# Substitutions in a nanobody against a Coriobacteriia nucleotidyltransferase domain

The starting design was a 124-residue nanobody that could not be placed reliably on its target, a polymerase beta nucleotidyltransferase domain-containing protein from Coriobacteriia. All structures and binding effects described here were computed, not measured.

Target sequence: MLTIEDIAEALREAVAPYDVRAGYLFGSFARGEEERQSDVDVRLECGHDVNYSDLLSMQELLEERLGRSVEIVTNPPEFMRPAFRKRIQQDEVLLYETA

Starting nanobody: EVQLVESGGGLVQPGGSLRLSCAASGFTFSYYDMGWFRQAPGQEREFVALINTVLNRPDYSDSAKGRFTISRDNAKNTVYLQMNSLKPEDTGVYFCAADREGGVRPRPERFDYWGQGTQVTVSS

In silico complex, binder last:
């Protein structure tokens, strides 16, 4: 069973080549409700120059390291649908942050 | 209410150009990623281009790279698709779409709002 520490380590590796400023876990793993096949859900705060091909590369490495689907979202919570934003705000666990 | 209205489609010869526009209303445009999809007869909707609200670099399908340019004008609540070097295989209905979460998977299921589409026909 994946732990939050396993996810954080994989995230640090996946985002290292890119201007990713922070990463948060949300969803079932953040709530401690994950099942064997649960997706890993992360929200990234990225610099302006990070593009979609960079995100795809990050996602692929995370999926390889973690052995399951990973969903990456990048928009700030205030831009998101209200129900999704509420989940994010209730659940988020900081995994990664630059100084 | 929410509306996405595409325009600029039409009939064009191979090698020609078209500029599609999508005028948005009924929501805070600057919060949304905007994309273009297309659908040829008998085919599923396919991703063409996406421009993120936070990441200011667009993404393109392999078939669109180098020929199409997506851009947005937040002051006019409008997204554009400049299509150059058009080929018969570009023929189809082009849909504008809007999404709020962002991210990396440009699947049709992610998008909250869709326009009715505009026909692009590239006849040989």

Numbering runs sequentially along each chain, without an antibody scheme. Each candidate was built on, and compared with, the best design so far.

## T53V

Binder T53, in CDR2, had no assignable contacts in the uncertain starting complex. With valine there, predicted binding was stronger, and the substitution was kept. V53 packed against target N75 and F79, suggesting that a methyl group suited this partly aromatic patch better than threonine's hydroxyl.

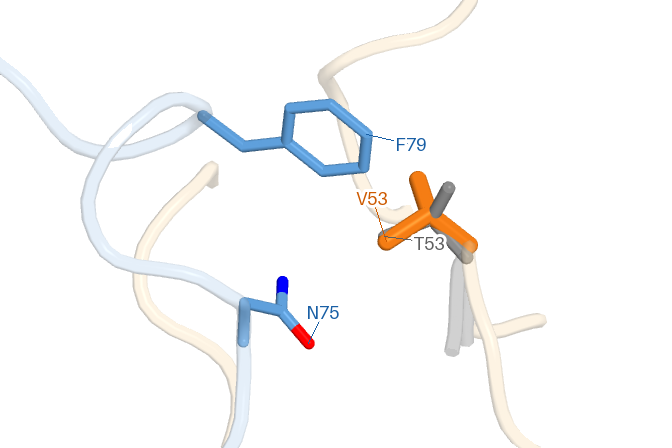
T53V beside target N75 and F79, with the old side chain gray, the new one orange and target residues blue. Dashes in these pictures mark polar contacts in a single prediction; only those that persist from model to model count as bonds in the text.

## E101Y+G102N

In CDR3, E101 lay against target V73, M80 and F84 and made backbone hydrogen bonds with T74 and N75, while binder G102 grazed target residues 72–75. Predicted affinity was far lower, with no dependable pose. Either larger side chain might have disrupted this close approach.

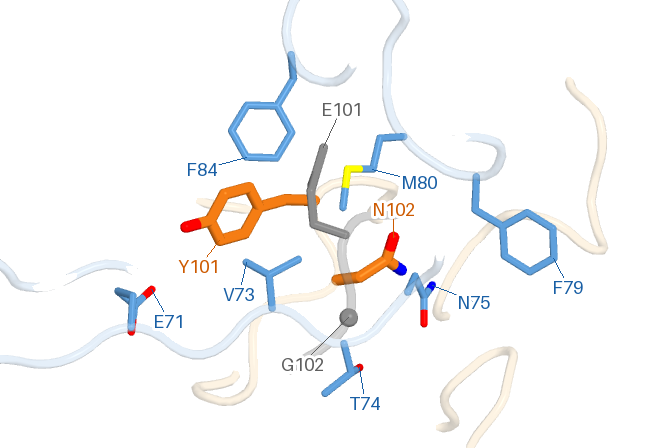
E101Y+G102N near target V73, T74, N75, M80 and F84.

## L55W

The binder's L55, in CDR2, rested on target V50 and Y52. Tryptophan made predicted binding much weaker and left the placement uncertain. Its double ring was probably too bulky for this site.

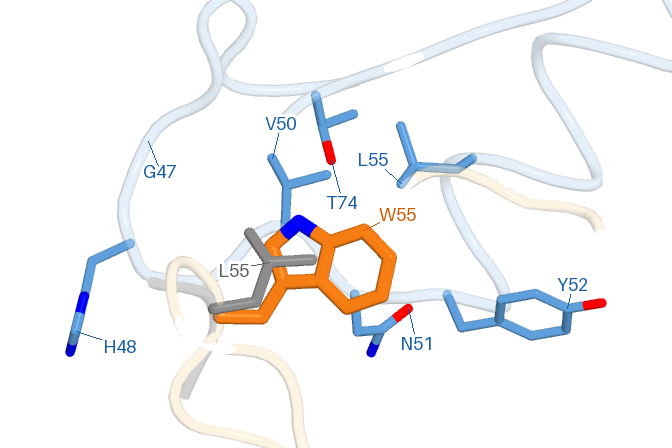
L55W near target H48, V50 and Y52.

## G102H

Binder G102, lightly touching target I72 through N75, was changed alone to histidine. The candidate had much lower predicted affinity and no reliable pose. A backbone running so near the target may leave no room for a side chain.

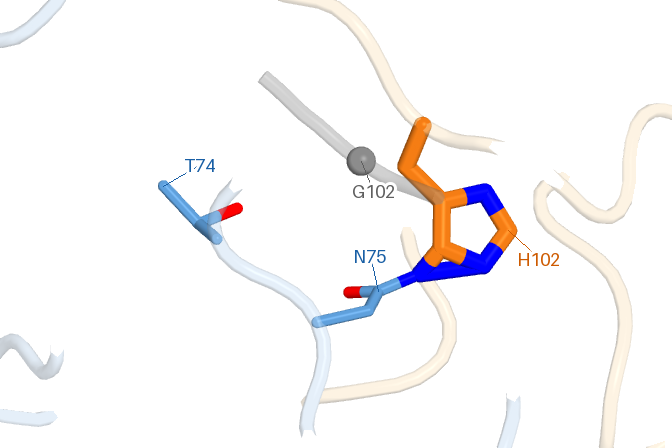
G102H beside target T74 and N75.

## N52R

In CDR2, N52 hydrogen-bonded to target Y52 and N75 and packed against that tyrosine. Predicted binding was essentially unchanged with arginine, which was not adopted. R52 only brushed target Y52, L55 and T74. Neighboring contacts shifted, and the gains and losses may have cancelled.

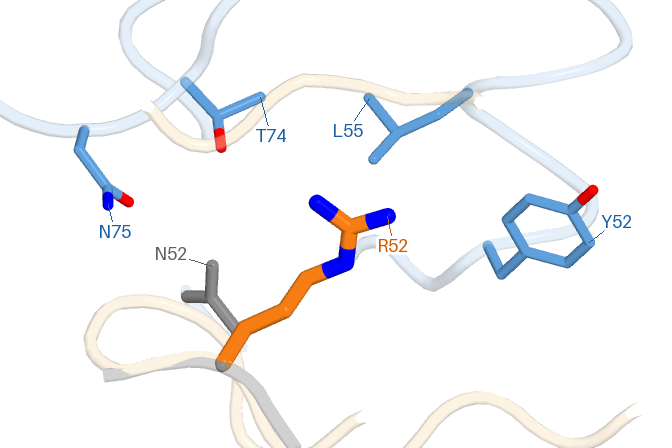
N52R with target Y52, L55, T74 and N75.

## E101S

Serine replaced binder E101, which reached target V73, M80 and F84. Predicted affinity fell sharply, and the pose became uncertain. Serine can make the same backbone bonds, so the loss pointed to glutamate's length or charge.

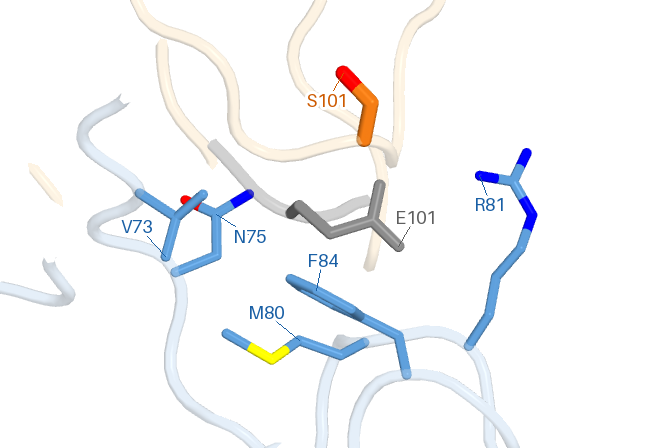
E101S near target V73, M80, R81 and F84.

## G103Y+D112Q

In CDR3, the G103 backbone hydrogen-bonded to target T74, and binder D112 formed a salt bridge with target R81. Together, the substitutions gave stronger predicted binding and were carried forward with T53V.

Y103 lay against target V73 and F84, while Q112 touched target R81 without the salt bridge. Covering a nonpolar patch plausibly helped, although contacts also shifted elsewhere and neither substitution was tested alone.

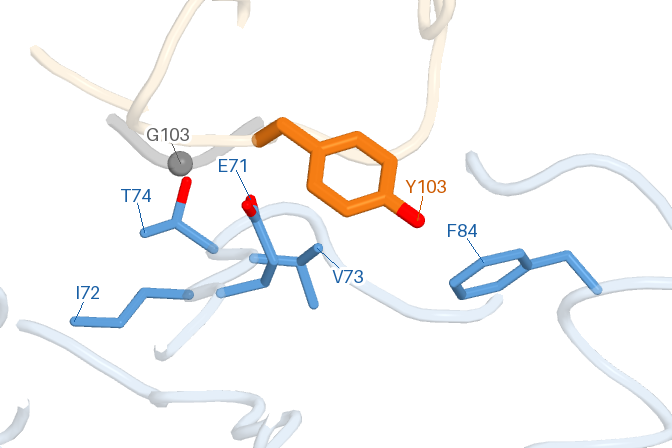
G103Y with target V73, T74 and F84.

## R100L+E101G

Binder R100 packed along target F79, M80 and R81 and hydrogen-bonded to N75 and F79. Its neighbor E101 now had a salt bridge to target R81. Replacing both made predicted binding far weaker, with no trustworthy pose. Losing long, charged side chains probably dismantled this network, though their separate roles were unresolved.

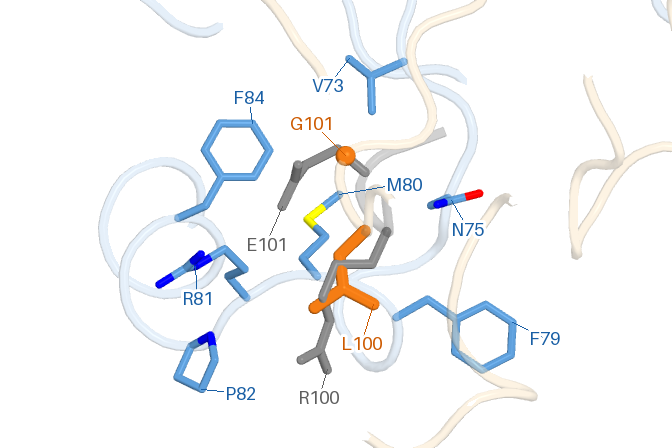
R100L+E101G near target N75, F79, M80 and R81.

## V54P+N56W

In CDR2, V54 touched target N75 and P76, and N56 hydrogen-bonded to target H48 and D49. Predicted affinity was lower for this pair. P54 retained only the N75 contact, and W56 found no stable partner. The lost hydrogen bonds were a likely cost, but proline may also have contributed.

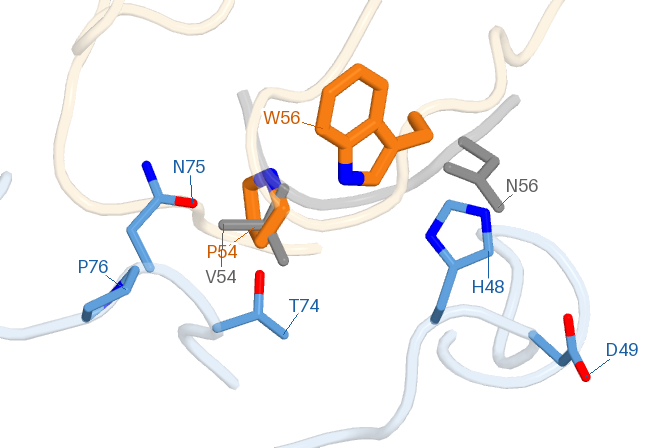
V54P+N56W with target H48, D49, N75 and P76.

## N52R on the T53V+G103Y+D112Q background

Binder N52 still packed against target Y52 but now hydrogen-bonded only to N75. Here arginine made predicted binding much stronger, and it joined the best design so far.

R52 itself merely skimmed target Y52 and T74, which did not explain the gain. Rearranged packing may have mattered: binder F47 met target Y52, and binder L55 traded that tyrosine for target H48 and V50. A substitution's effect can depend on the rest of the sequence.

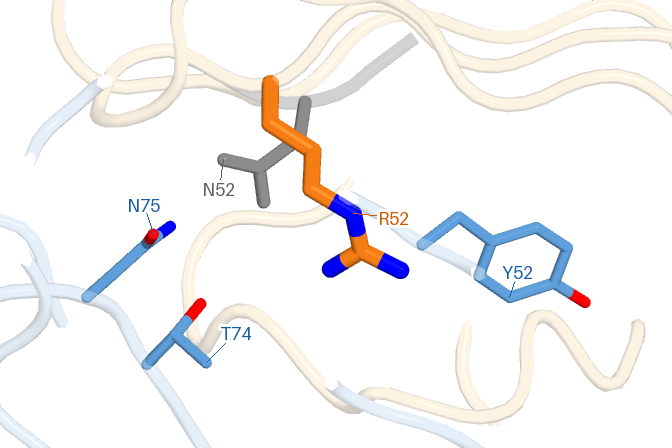
N52R beside target Y52, T74 and N75.

## Y103W

Binder Y103 rested on target V73. Tryptophan left predicted affinity about level, so tyrosine stayed. W103 reached target E71, V73 and F84, but binder V104 lost contact with target L56, perhaps offsetting the wider coverage.

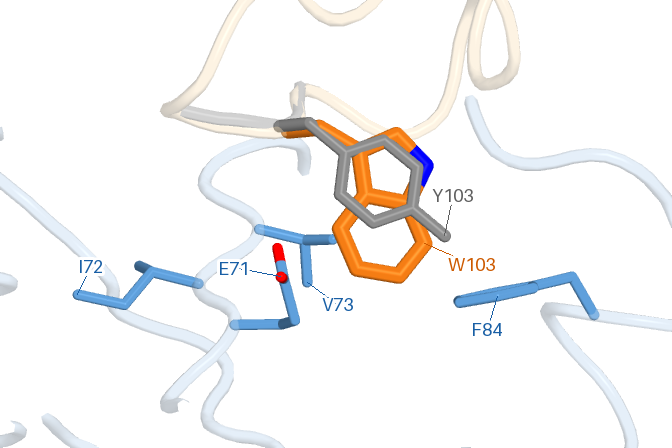
Y103W with target E71, V73 and F84.

## N56G

Binder N56 paired its backbone with target H48, packed against it and hydrogen-bonded to D49. Much weaker predicted binding followed the change to glycine. Only the backbone bond survived, and binder V54 and L55 also lost contacts with H48. The asparagine side chain apparently helped anchor this part of CDR2.

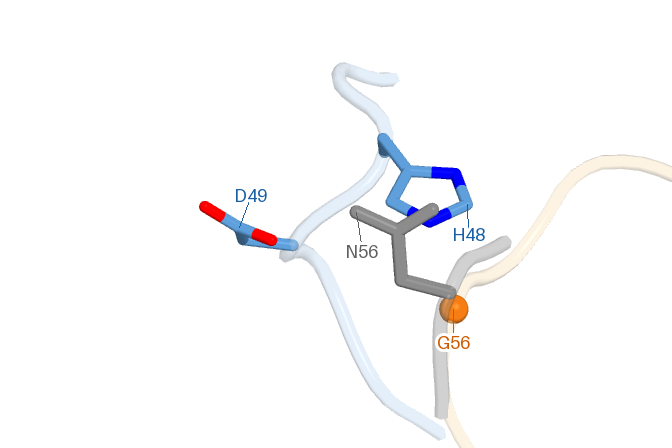
N56G beside target H48 and D49.

## Y103P

Proline replaced the binder tyrosine lying on target V73. Predicted affinity dropped steeply. P103 scarcely reached target I72 and V73, so lost aromatic packing, a constrained backbone or both could have been responsible.

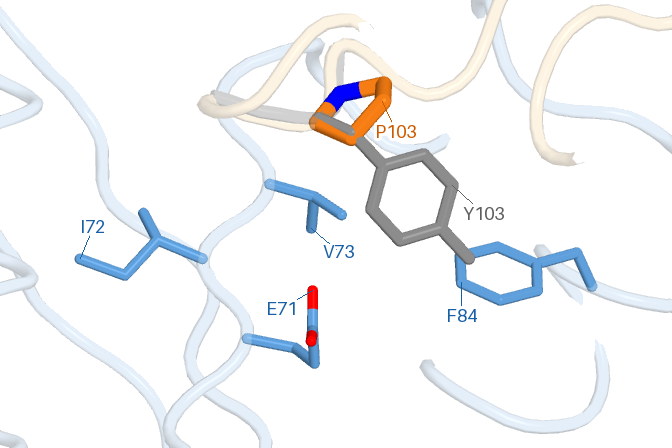
Y103P near target I72, V73 and F84.

## N56Y+Y103L

This candidate altered binder N56, bonded to target H48 and D49, and binder Y103, against target V73. Its predicted binding was far weaker. Y56 touched both former partners but lacked the D49 hydrogen bond, while L103 met target E71 instead of V73. Either loss could have mattered.

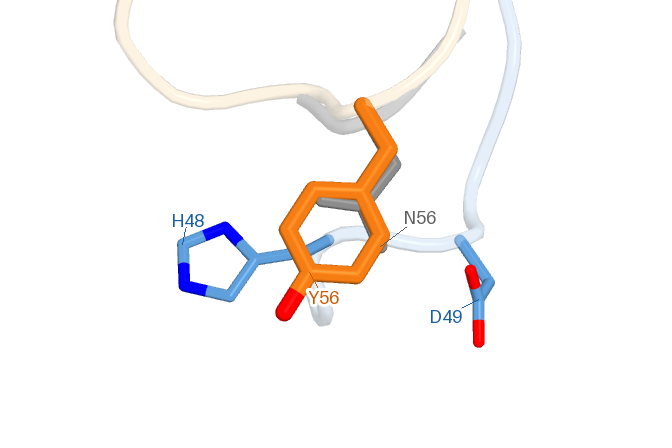
N56Y with target H48 and D49.

## Y31I+L55G

Y31, in CDR1, contacted target F79, while binder L55 sat against target H48 and V50. The pair gave much lower predicted affinity. I31 still met F79, but G55 hardly touched H48, and the adjacent backbone bonds to that histidine disappeared. This suggested the missing leucine as the cause, without isolating it.

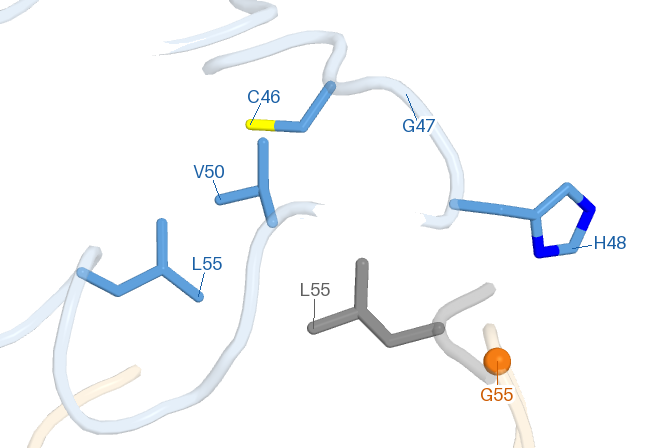
L55G near target H48 and V50.

## Q112E

Binder Q112 leaned on target R81. With glutamate, predicted binding was about the same, and glutamine was retained. E112 added a salt bridge to R81, whose benefit may have been spent on stripping water from the charges.

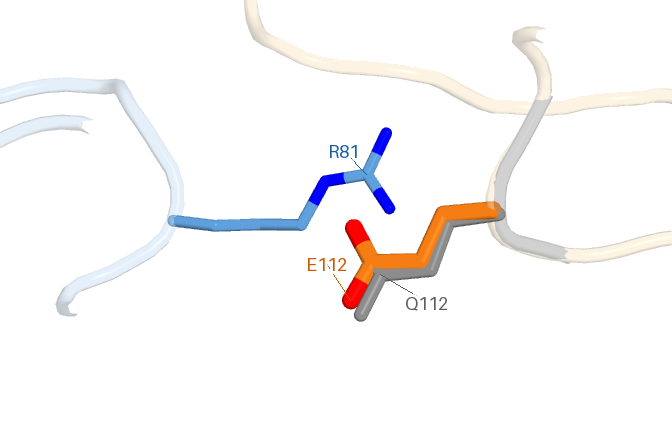
Q112E beside target R81.

## G102M

Binder G102 now hydrogen-bonded through its backbone to target T74. Predicted affinity was far lower with methionine, and no clear pose emerged. As with histidine, the likely problem was crowding, or the loss of a backbone shape that glycine adopts easily.

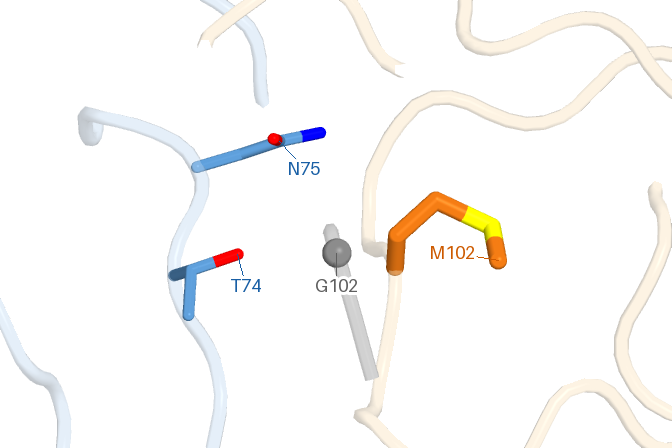
G102M near target T74 and N75.

## The best design and what the target favors

The best design overall carried N52R+T53V+G103Y+D112Q. It had a confidently modelled interface and far stronger predicted binding than the start.

Final nanobody: EVQLVESGGGLVQPGGSLRLSCAASGFTFSYYDMGWFRQAPGQEREFVALIRVVLNRPDYSDSAKGRFTISRDNAKNTVYLQMNSLKPEDTGVYFCAADREGYVRPRPERFQYWGQGTQVTVSS

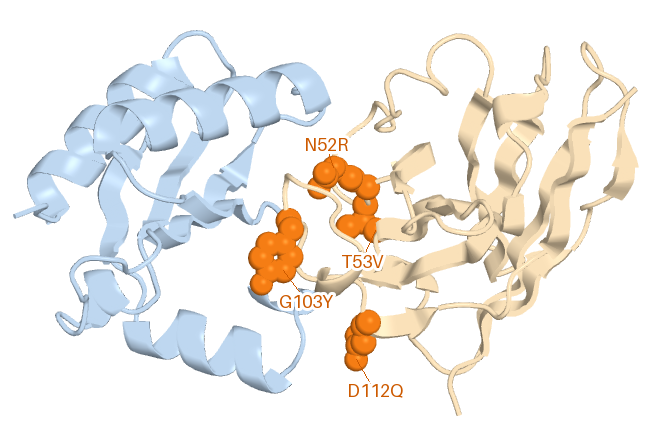
The final complex, with the target pale blue, the binder pale orange and side chains that differ from the start as orange spheres.

The predictions favored a CDR3 lying close along target I72 through N75, with glycine at binder position 102. They also favored keeping the long, charged binder residues R100 and E101 against target F79 through R81, and an aromatic ring at 103 over target V73. Tyrosine and tryptophan served similarly there, as did glutamine and glutamate at 112.

In CDR2, the preferred residues were valine at 53 against target F79, leucine at 55 against target H48 and V50, and asparagine at 56 to bond with target D49. Arginine at 52 raised predicted affinity only once G103Y+D112Q was present.

The predictions argued against adding a side chain at binder position 102, shortening E101, placing proline at 103, enlarging 55 to tryptophan or giving up the amide at 56.